# Fitting a minibinder to the surface of ShcF

How do you cover a protein surface where greasy side chains sit right beside charged ones? Burying the nonpolar groups is favorable, but taking water away from a charge is costly unless a partner replaces it. That was the problem posed by the strands, helices and loops of this site on ShcF, a type III chaperone from Lonsdalea.

Here is the target sequence: MLNEKFHAISRAIIQRYQPGELPPPRPEEDLYRLVFDHDLHIHLIGSQPGYLNIVATFVAPHAWRTPEGFQALLAENVFSLRHPAITLGYDSPSKKMVLYARQPLEELSAELAVKTFHEFLTRADAYCCGTSLPTVDQSDESPSHRHAGLQRVSKKA

And here is the starting design, an 85-residue minibinder: SIRLYRGGDSEAGYQFVKRGQEVVKTLKNEKGKAKKLVEKLEDETYDLIEEAYENGEISEEQYERQVNLLESDFDVIMILIRYQN

The predicted pose of the binder on its target:
């Protein structure tokens, strides 16, 4: 079964932000990657039949990894009648915040999907660049985040 | 402000995403094995991107963009492995 609705909706979202022709979707590709200013990456994921999943990940600053910070994260998720819900979580293994929305595709219009994505993007941007945040940049416990043999090097050794 | 950048598309990056999604589907009940396989796929993909750069097939900007996309795709695939049932 082709995931045609996922592709139609995702392309409508992309075209709202990048007008112009998009290449045809590749078969079996159930993921789109959008990159915004400040290295904000948002994925549109269609691997679960019947759903569009919208995911953003970003670094959780040290200030957020404290009891006070986790309490603030919980407060951001206290309750919402919004459909779909836009949920903020923390992924302990990667030490990143994760913003997530799961949008049913059935009877979803492009207009509603774009509206939902815009709200998602606004929240993701606020966490990534904005209003709140982070200070301490002392950590970088990820020198081997990508394995010891994988580094960004500009030259072959 | 917010601007959309088209990510650097590469065949290596496409294959990583395709194979990673297959791992998520086929190894749902073997999360440790799924993680190790995706880590291996990421290593192989990074090596292909690096080789293309070393051979002059892509610019330094393309190299950095493709590596950044790979890292982002890897994060998402790992999240799917950890939390998608």
């Amino acid at each position: 079964m082709l995931n045609e609705k996922f592709h139609a909706i995702s392309r409508a979202i992309i075209q709202r932000y990048q007008p112009g022709e998009l290449p045809p979707p590749r078969p079996e590709e159930d993921l789109y990657r959008l990159v915004f200013d400040h290295d904000l990456h948002i994925h549109l994921i269609g691997s679960q039949p019947g759903y569009l999943n919208i995911v953003a990940t970003f670094v959780a600053p040290h200030a957020w990894r404290t009891p006070e910070g986790f309490q603030a994260l919980l407060a951001e998720n206290v309750f919402s009648l919004r459909h779909p819900a836009i949920t903020l979580g923390y992924d302990s293994p990667s030490k990143k915040m994760v913003l997530y929305a799961r949008q049913p595709l059935e009877e979803l219009s492009a207009e509603l999907a774009v509206k939902t994505f815009h709200e998602f993007l606004t929240r993701a941007d606020a966490y990534c660049c904005g209003t709140s945040l982070p200070t301490v940049d002392q950590s970088d416990e990820s020198p081997s985040h990508r394995h010891a043999g994988l580094q960004r090097v500009s030259k072959k050794a | 402000s917010i601007r959309l950048y088209r990510g650097g598309d590469s065949e290596a990056g496409y294959q990583f995403v395709k194979r990673g999604q297959e791992v998520v589907k086929t190894l749902k009940n073997e999360k440790g094995k799924a993680k190790k396989l995706v880590e291996k796929l990421e290593d192989e993909t990074y090596d292909l991107i690096e080789e293309a750069y070393e051979n002059g097939e892509i610019s330094e900007e393309q190299y950095e963009r493709q590596v950044n996309l790979l890292e982002s795709d890897f994060d998402v695939i790992m999240i799917l492995i950890r939390y998608q049932n």

Every structure and binding effect described here was predicted by computation, not measured. Each variant was compared with the parent sequence, meaning the best design up to that point.

## The binder's first and third helices

The first variant combined I79V and Q84M, and predicted binding was unchanged. In the third helix, Ile79 had rested on target Val98, which the smaller valine only grazed. Met84, in the terminal loop, met target Gln48 as the glutamine had. Neither replacement was kept.

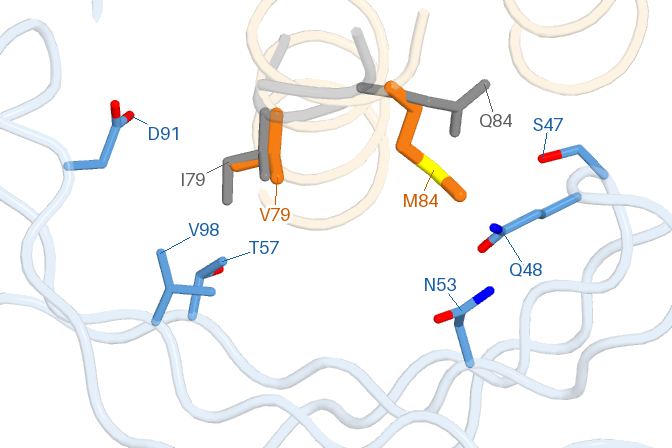
I79V and Q84M near target Gln48 and Val98, with old side chains gray, new ones orange and target residues blue. The close-ups each come from a single predicted structure, whose polar contacts are dashed; the text goes by what most predictions agree on, which may be fewer bonds.

Y14R with I79L gave a predicted gain and became the parent sequence. In the first helix, Arg14 traded tyrosine's hydrogen bond to the target's Pro27 backbone for a salt bridge with Glu29, though it lay near the target's positive Arg26. Leu79 reached target Asp91 as well as Val98. Either replacement could have been responsible.

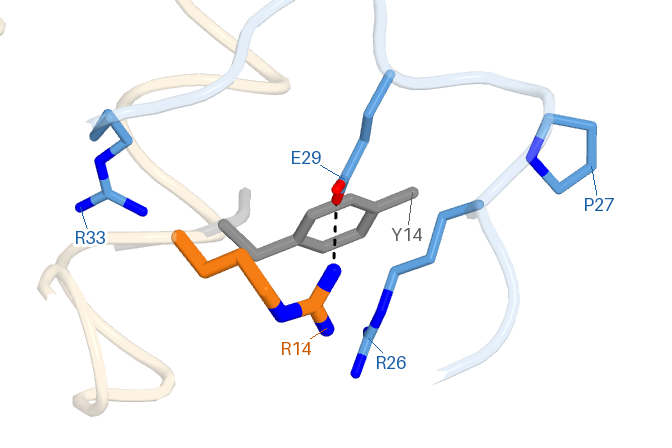
Y14R beside target Arg26, Pro27 and Glu29.

Next came D73N, a far poorer predicted binder, which was discarded. Asp73, in the third helix, had formed a salt bridge with target Arg33 and a hydrogen bond with target His43. Asparagine kept only the hydrogen bond. Because the two side chains are nearly the same size, the missing charge was the likely cause.

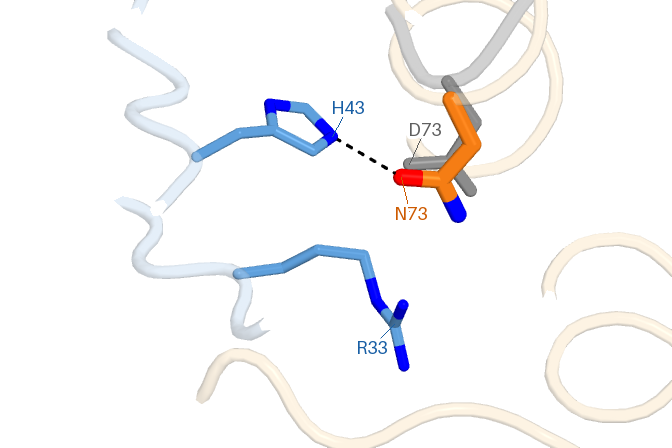
D73N with target Arg33 and His43.

Pairing R14V with E64K left predicted binding about level, so the parent sequence stayed. Val14 gave up the contacts with target Arg26 and Glu29, and Lys64, in the third helix, lost the glutamate's contact with target His147. At position 14, removing an attraction and a repulsion together may have evened out.

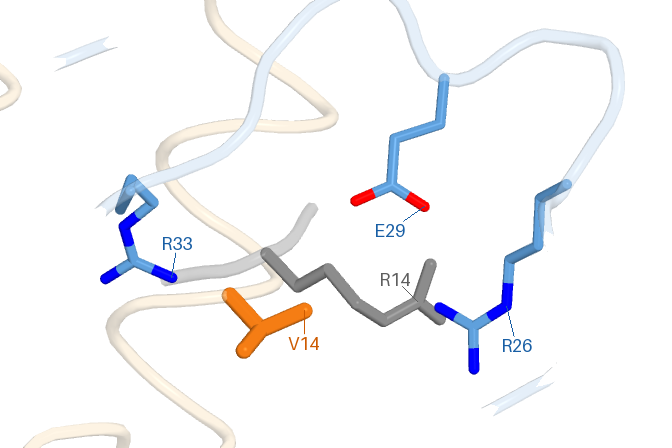
R14V near target Arg26, Glu29 and Arg33.

With Q21M, predicted binding improved, and the replacement was carried forward. Gln21, in the first helix, had leaned on target Leu31; methionine touched both Leu31 and Asp30. A flexible nonpolar chain plausibly suited that leucine better than an amide did. Elsewhere, binder Leu80 regained contact with target Ile45, while Arg14 lost its salt bridge.

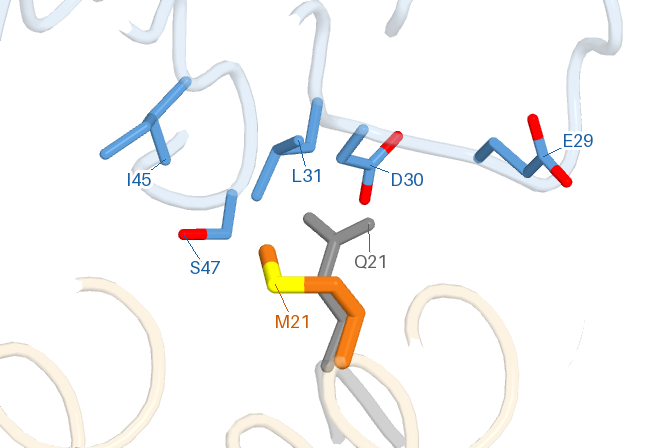
Q21M beside target Asp30 and Leu31.

## The binder's strand and its surroundings

Y5L with R82Y produced no real predicted gain or loss and was set aside. Leu5 kept the strand's backbone hydrogen bond to target Val35, although tyrosine's hydrogen bond to target Asp37 disappeared. In the third helix, Tyr82 lost arginine's salt bridge to target Asp91 and found no stable partner. Extra packing by Leu5 on Val35 may have compensated.

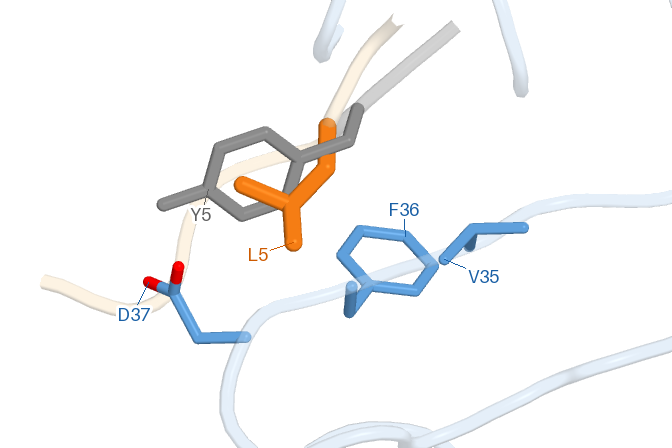
Y5L along target Val35, Phe36 and Asp37.

The variant carrying I2Y and R6Y was superior by the score and became the parent sequence. These positions lay in loops flanking the strand. Tyr2 retained isoleucine's contacts with target Phe36, Leu121 and Asp125, and added Tyr17 and His118. Where Arg6 had lain against target Gln18, Tyr6 made a backbone hydrogen bond to it and reached target Ile14, Tyr32 and Leu34. The rings probably buried more nonpolar surface, but neither was introduced alone.

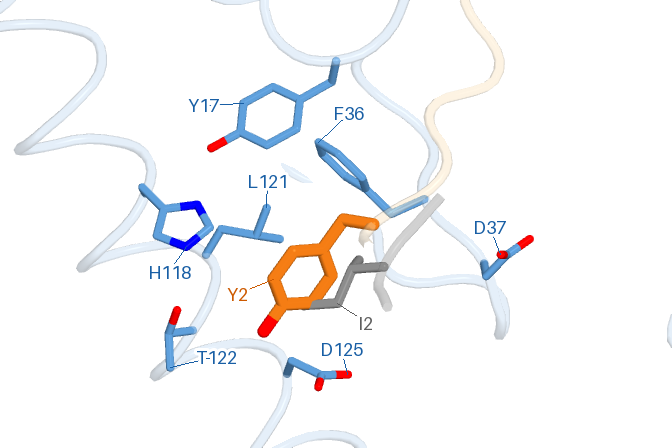
I2Y among target Tyr17, Phe36, His118, Leu121 and Asp125.

R14Y together with L69A reduced predicted binding, and both were dropped. Tyr14 still touched target Arg26. In the third helix, Leu69 had nestled among target Arg33, Val35 and His41, a patch that alanine could hardly reach. The binder also shifted, losing some contacts at Tyr5 and Tyr6. Lost leucine packing was a reasonable explanation, although Tyr14 may have contributed.

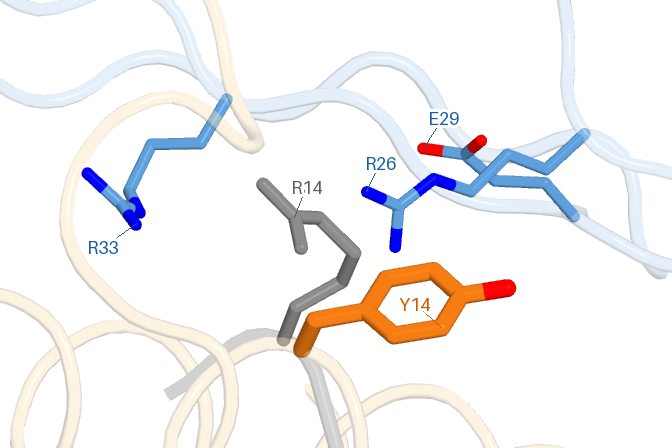
R14Y near target Arg26, Glu29 and Arg33.

What about L4Q with Y6E? That pair brought a predicted loss and was not retained. Leu4 had sat in a largely nonpolar patch including target Ile14, Tyr17, Leu34 and Phe36, with Tyr6 alongside. Gln4 and Glu6 only skimmed the target, and the binder moved, with its Arg3 backbone pairing to target Val35 instead of Asp37. Polar side chains probably covered this patch poorly, though the two effects could not be separated.

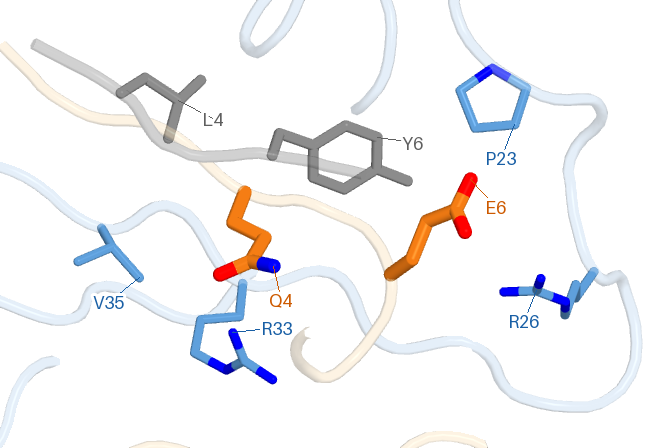
L4Q and Y6E near target Pro23, Arg33 and Val35, with the old binder laid onto the new pose.

Predicted binding held steady with Y5F and N85R, leaving the parent sequence in place. Phe5 lacked the hydroxyl to bond with target Asp37, but still lay against it and preserved the backbone pairing with target Val35. At the binder's tail, neither Asn85 nor Arg85 made lasting contact.

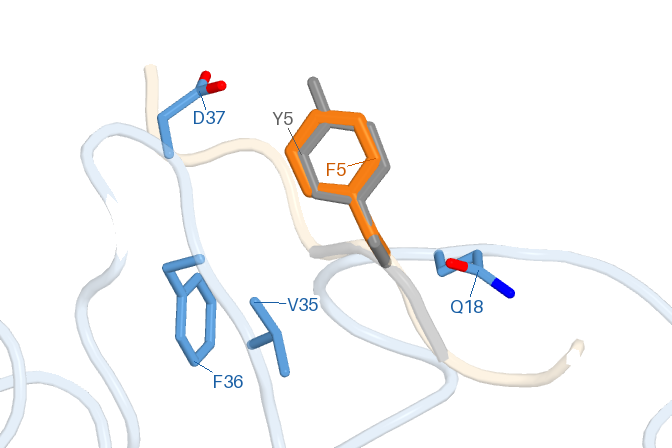
Y5F beside target Val35, Phe36 and Asp37.

Y5V with E39M was about equal by the score and was not adopted. The binder shifted, yet Val5 maintained the backbone bond to target Val35. In the second helix, Glu39 had merely brushed target Lys155, and Met39 had no consistent partner. With leucine, phenylalanine and valine all tolerated, position 5 seemed to depend little on tyrosine itself.

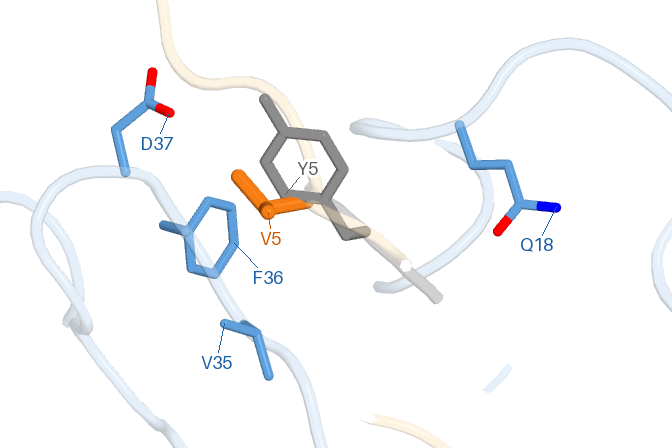
Y5V alongside target Val35, Phe36 and Asp37.

## The helical faces and a neighboring loop

Combining E61D and E71M in the third helix made little difference to predicted binding, and neither was kept. Position 61 had no settled contact in either form. Met71 gave up glutamate's salt bridge to target Lys96 for a glancing touch on target His147, suggesting that this bridge was dispensable.

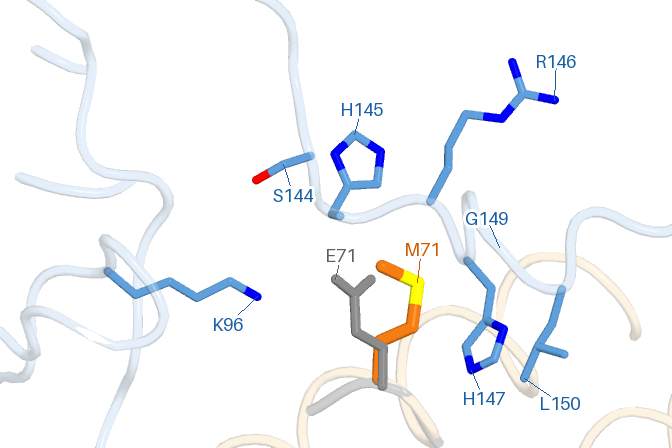
E71M near target Lys96 and His147.

R14W, on its own, was a comparable predicted binder, so arginine stayed. Tryptophan lay against target Arg26 and Glu29 and removed the meeting of two positive charges. The contacts did not explain why that brought no benefit, but as with valine, arginine appeared to be replaceable here.

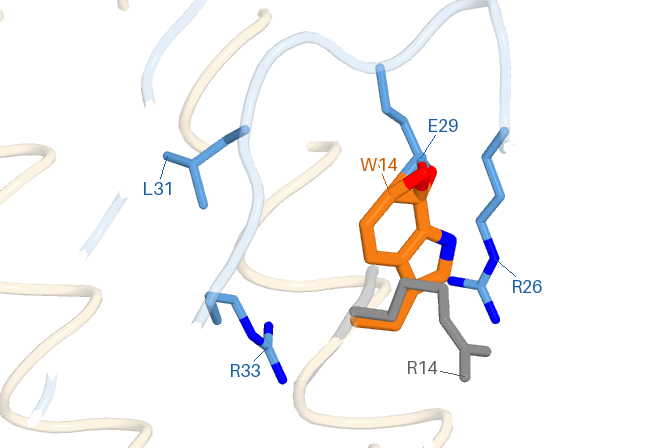
R14W beside target Arg26 and Glu29.

K25R with D73P caused a large predicted loss and was rejected. In the parent sequence, Lys25 of the first helix paired with target Asp30, and Asp73 engaged target Arg33 and His43. The variant could not be placed reliably on the target, so its contacts were unknown. Proline was the likelier culprit, since it removed the same charge as D73N and tends to break helices, whereas K25R conserved its charge.

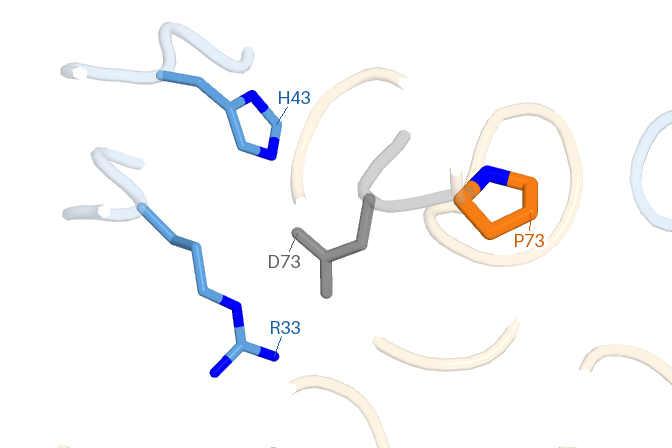
D73P near target Arg33 and His43, with the variant laid onto the earlier design's pose.

For Y6N with E71D, predicted binding was essentially unchanged, and the parent sequence stood. Asn6 surrendered the ring's packing on target Ile14, Tyr32 and Leu34, while Asp71 formed a salt bridge with target Lys155 in place of Lys96. Unless that bridge masked a loss, Tyr6 mattered less than its contacts implied, which pointed tentatively to positions 2 and 4 in the earlier paired replacements.

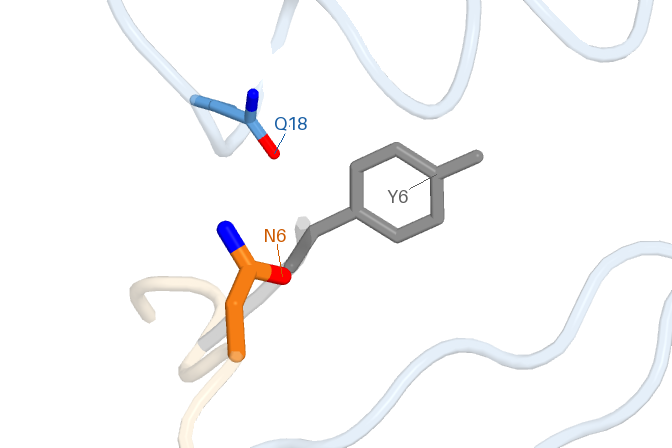
Y6N near target Gln18, with the old binder laid onto the new pose.

## The interface as a whole

The best design was the variant that introduced I2Y and R6Y on top of Y14R, I79L and Q21M. It was a far better predicted binder than the start, and its interface was modelled with confidence.

Here is its sequence: SYRLYYGGDSEAGRQFVKRGMEVVKTLKNEKGKAKKLVEKLEDETYDLIEEAYENGEISEEQYERQVNLLESDFDVIMLLIRYQN

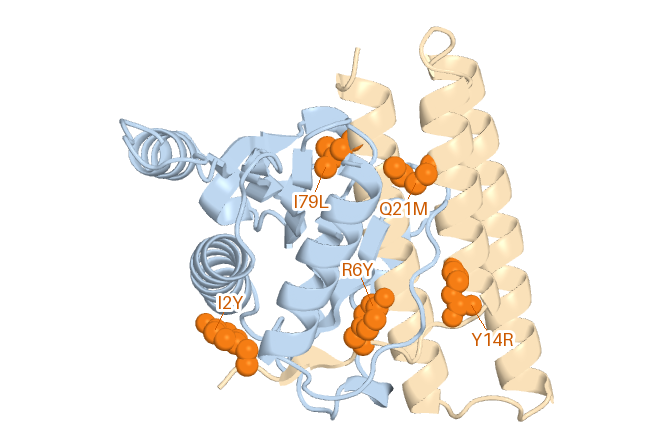
The whole final complex, with the target pale blue, the binder pale orange and side chains that differ from the start as orange spheres.

So what did this target want? Most clearly, the predictions favored a negatively charged aspartate at binder position 73, facing target Arg33 and His43. They also favored methionine over glutamine at 21, against target Leu31. Paired replacements gave less direct support to an aromatic residue at 2, leucine at 4 in the nonpolar patch, and leucine at 69 beside target Val35 and His41. Leucine at 79, on target Val98, may have helped too.

Position 5 paired with the target through its backbone and accepted several nonpolar side chains, while 6, 14 and 71 also allowed some variety. The predictions argued against neutralizing Asp73 or putting proline there and, less certainly, against shrinking Leu69 or making positions 4 and 6 polar together.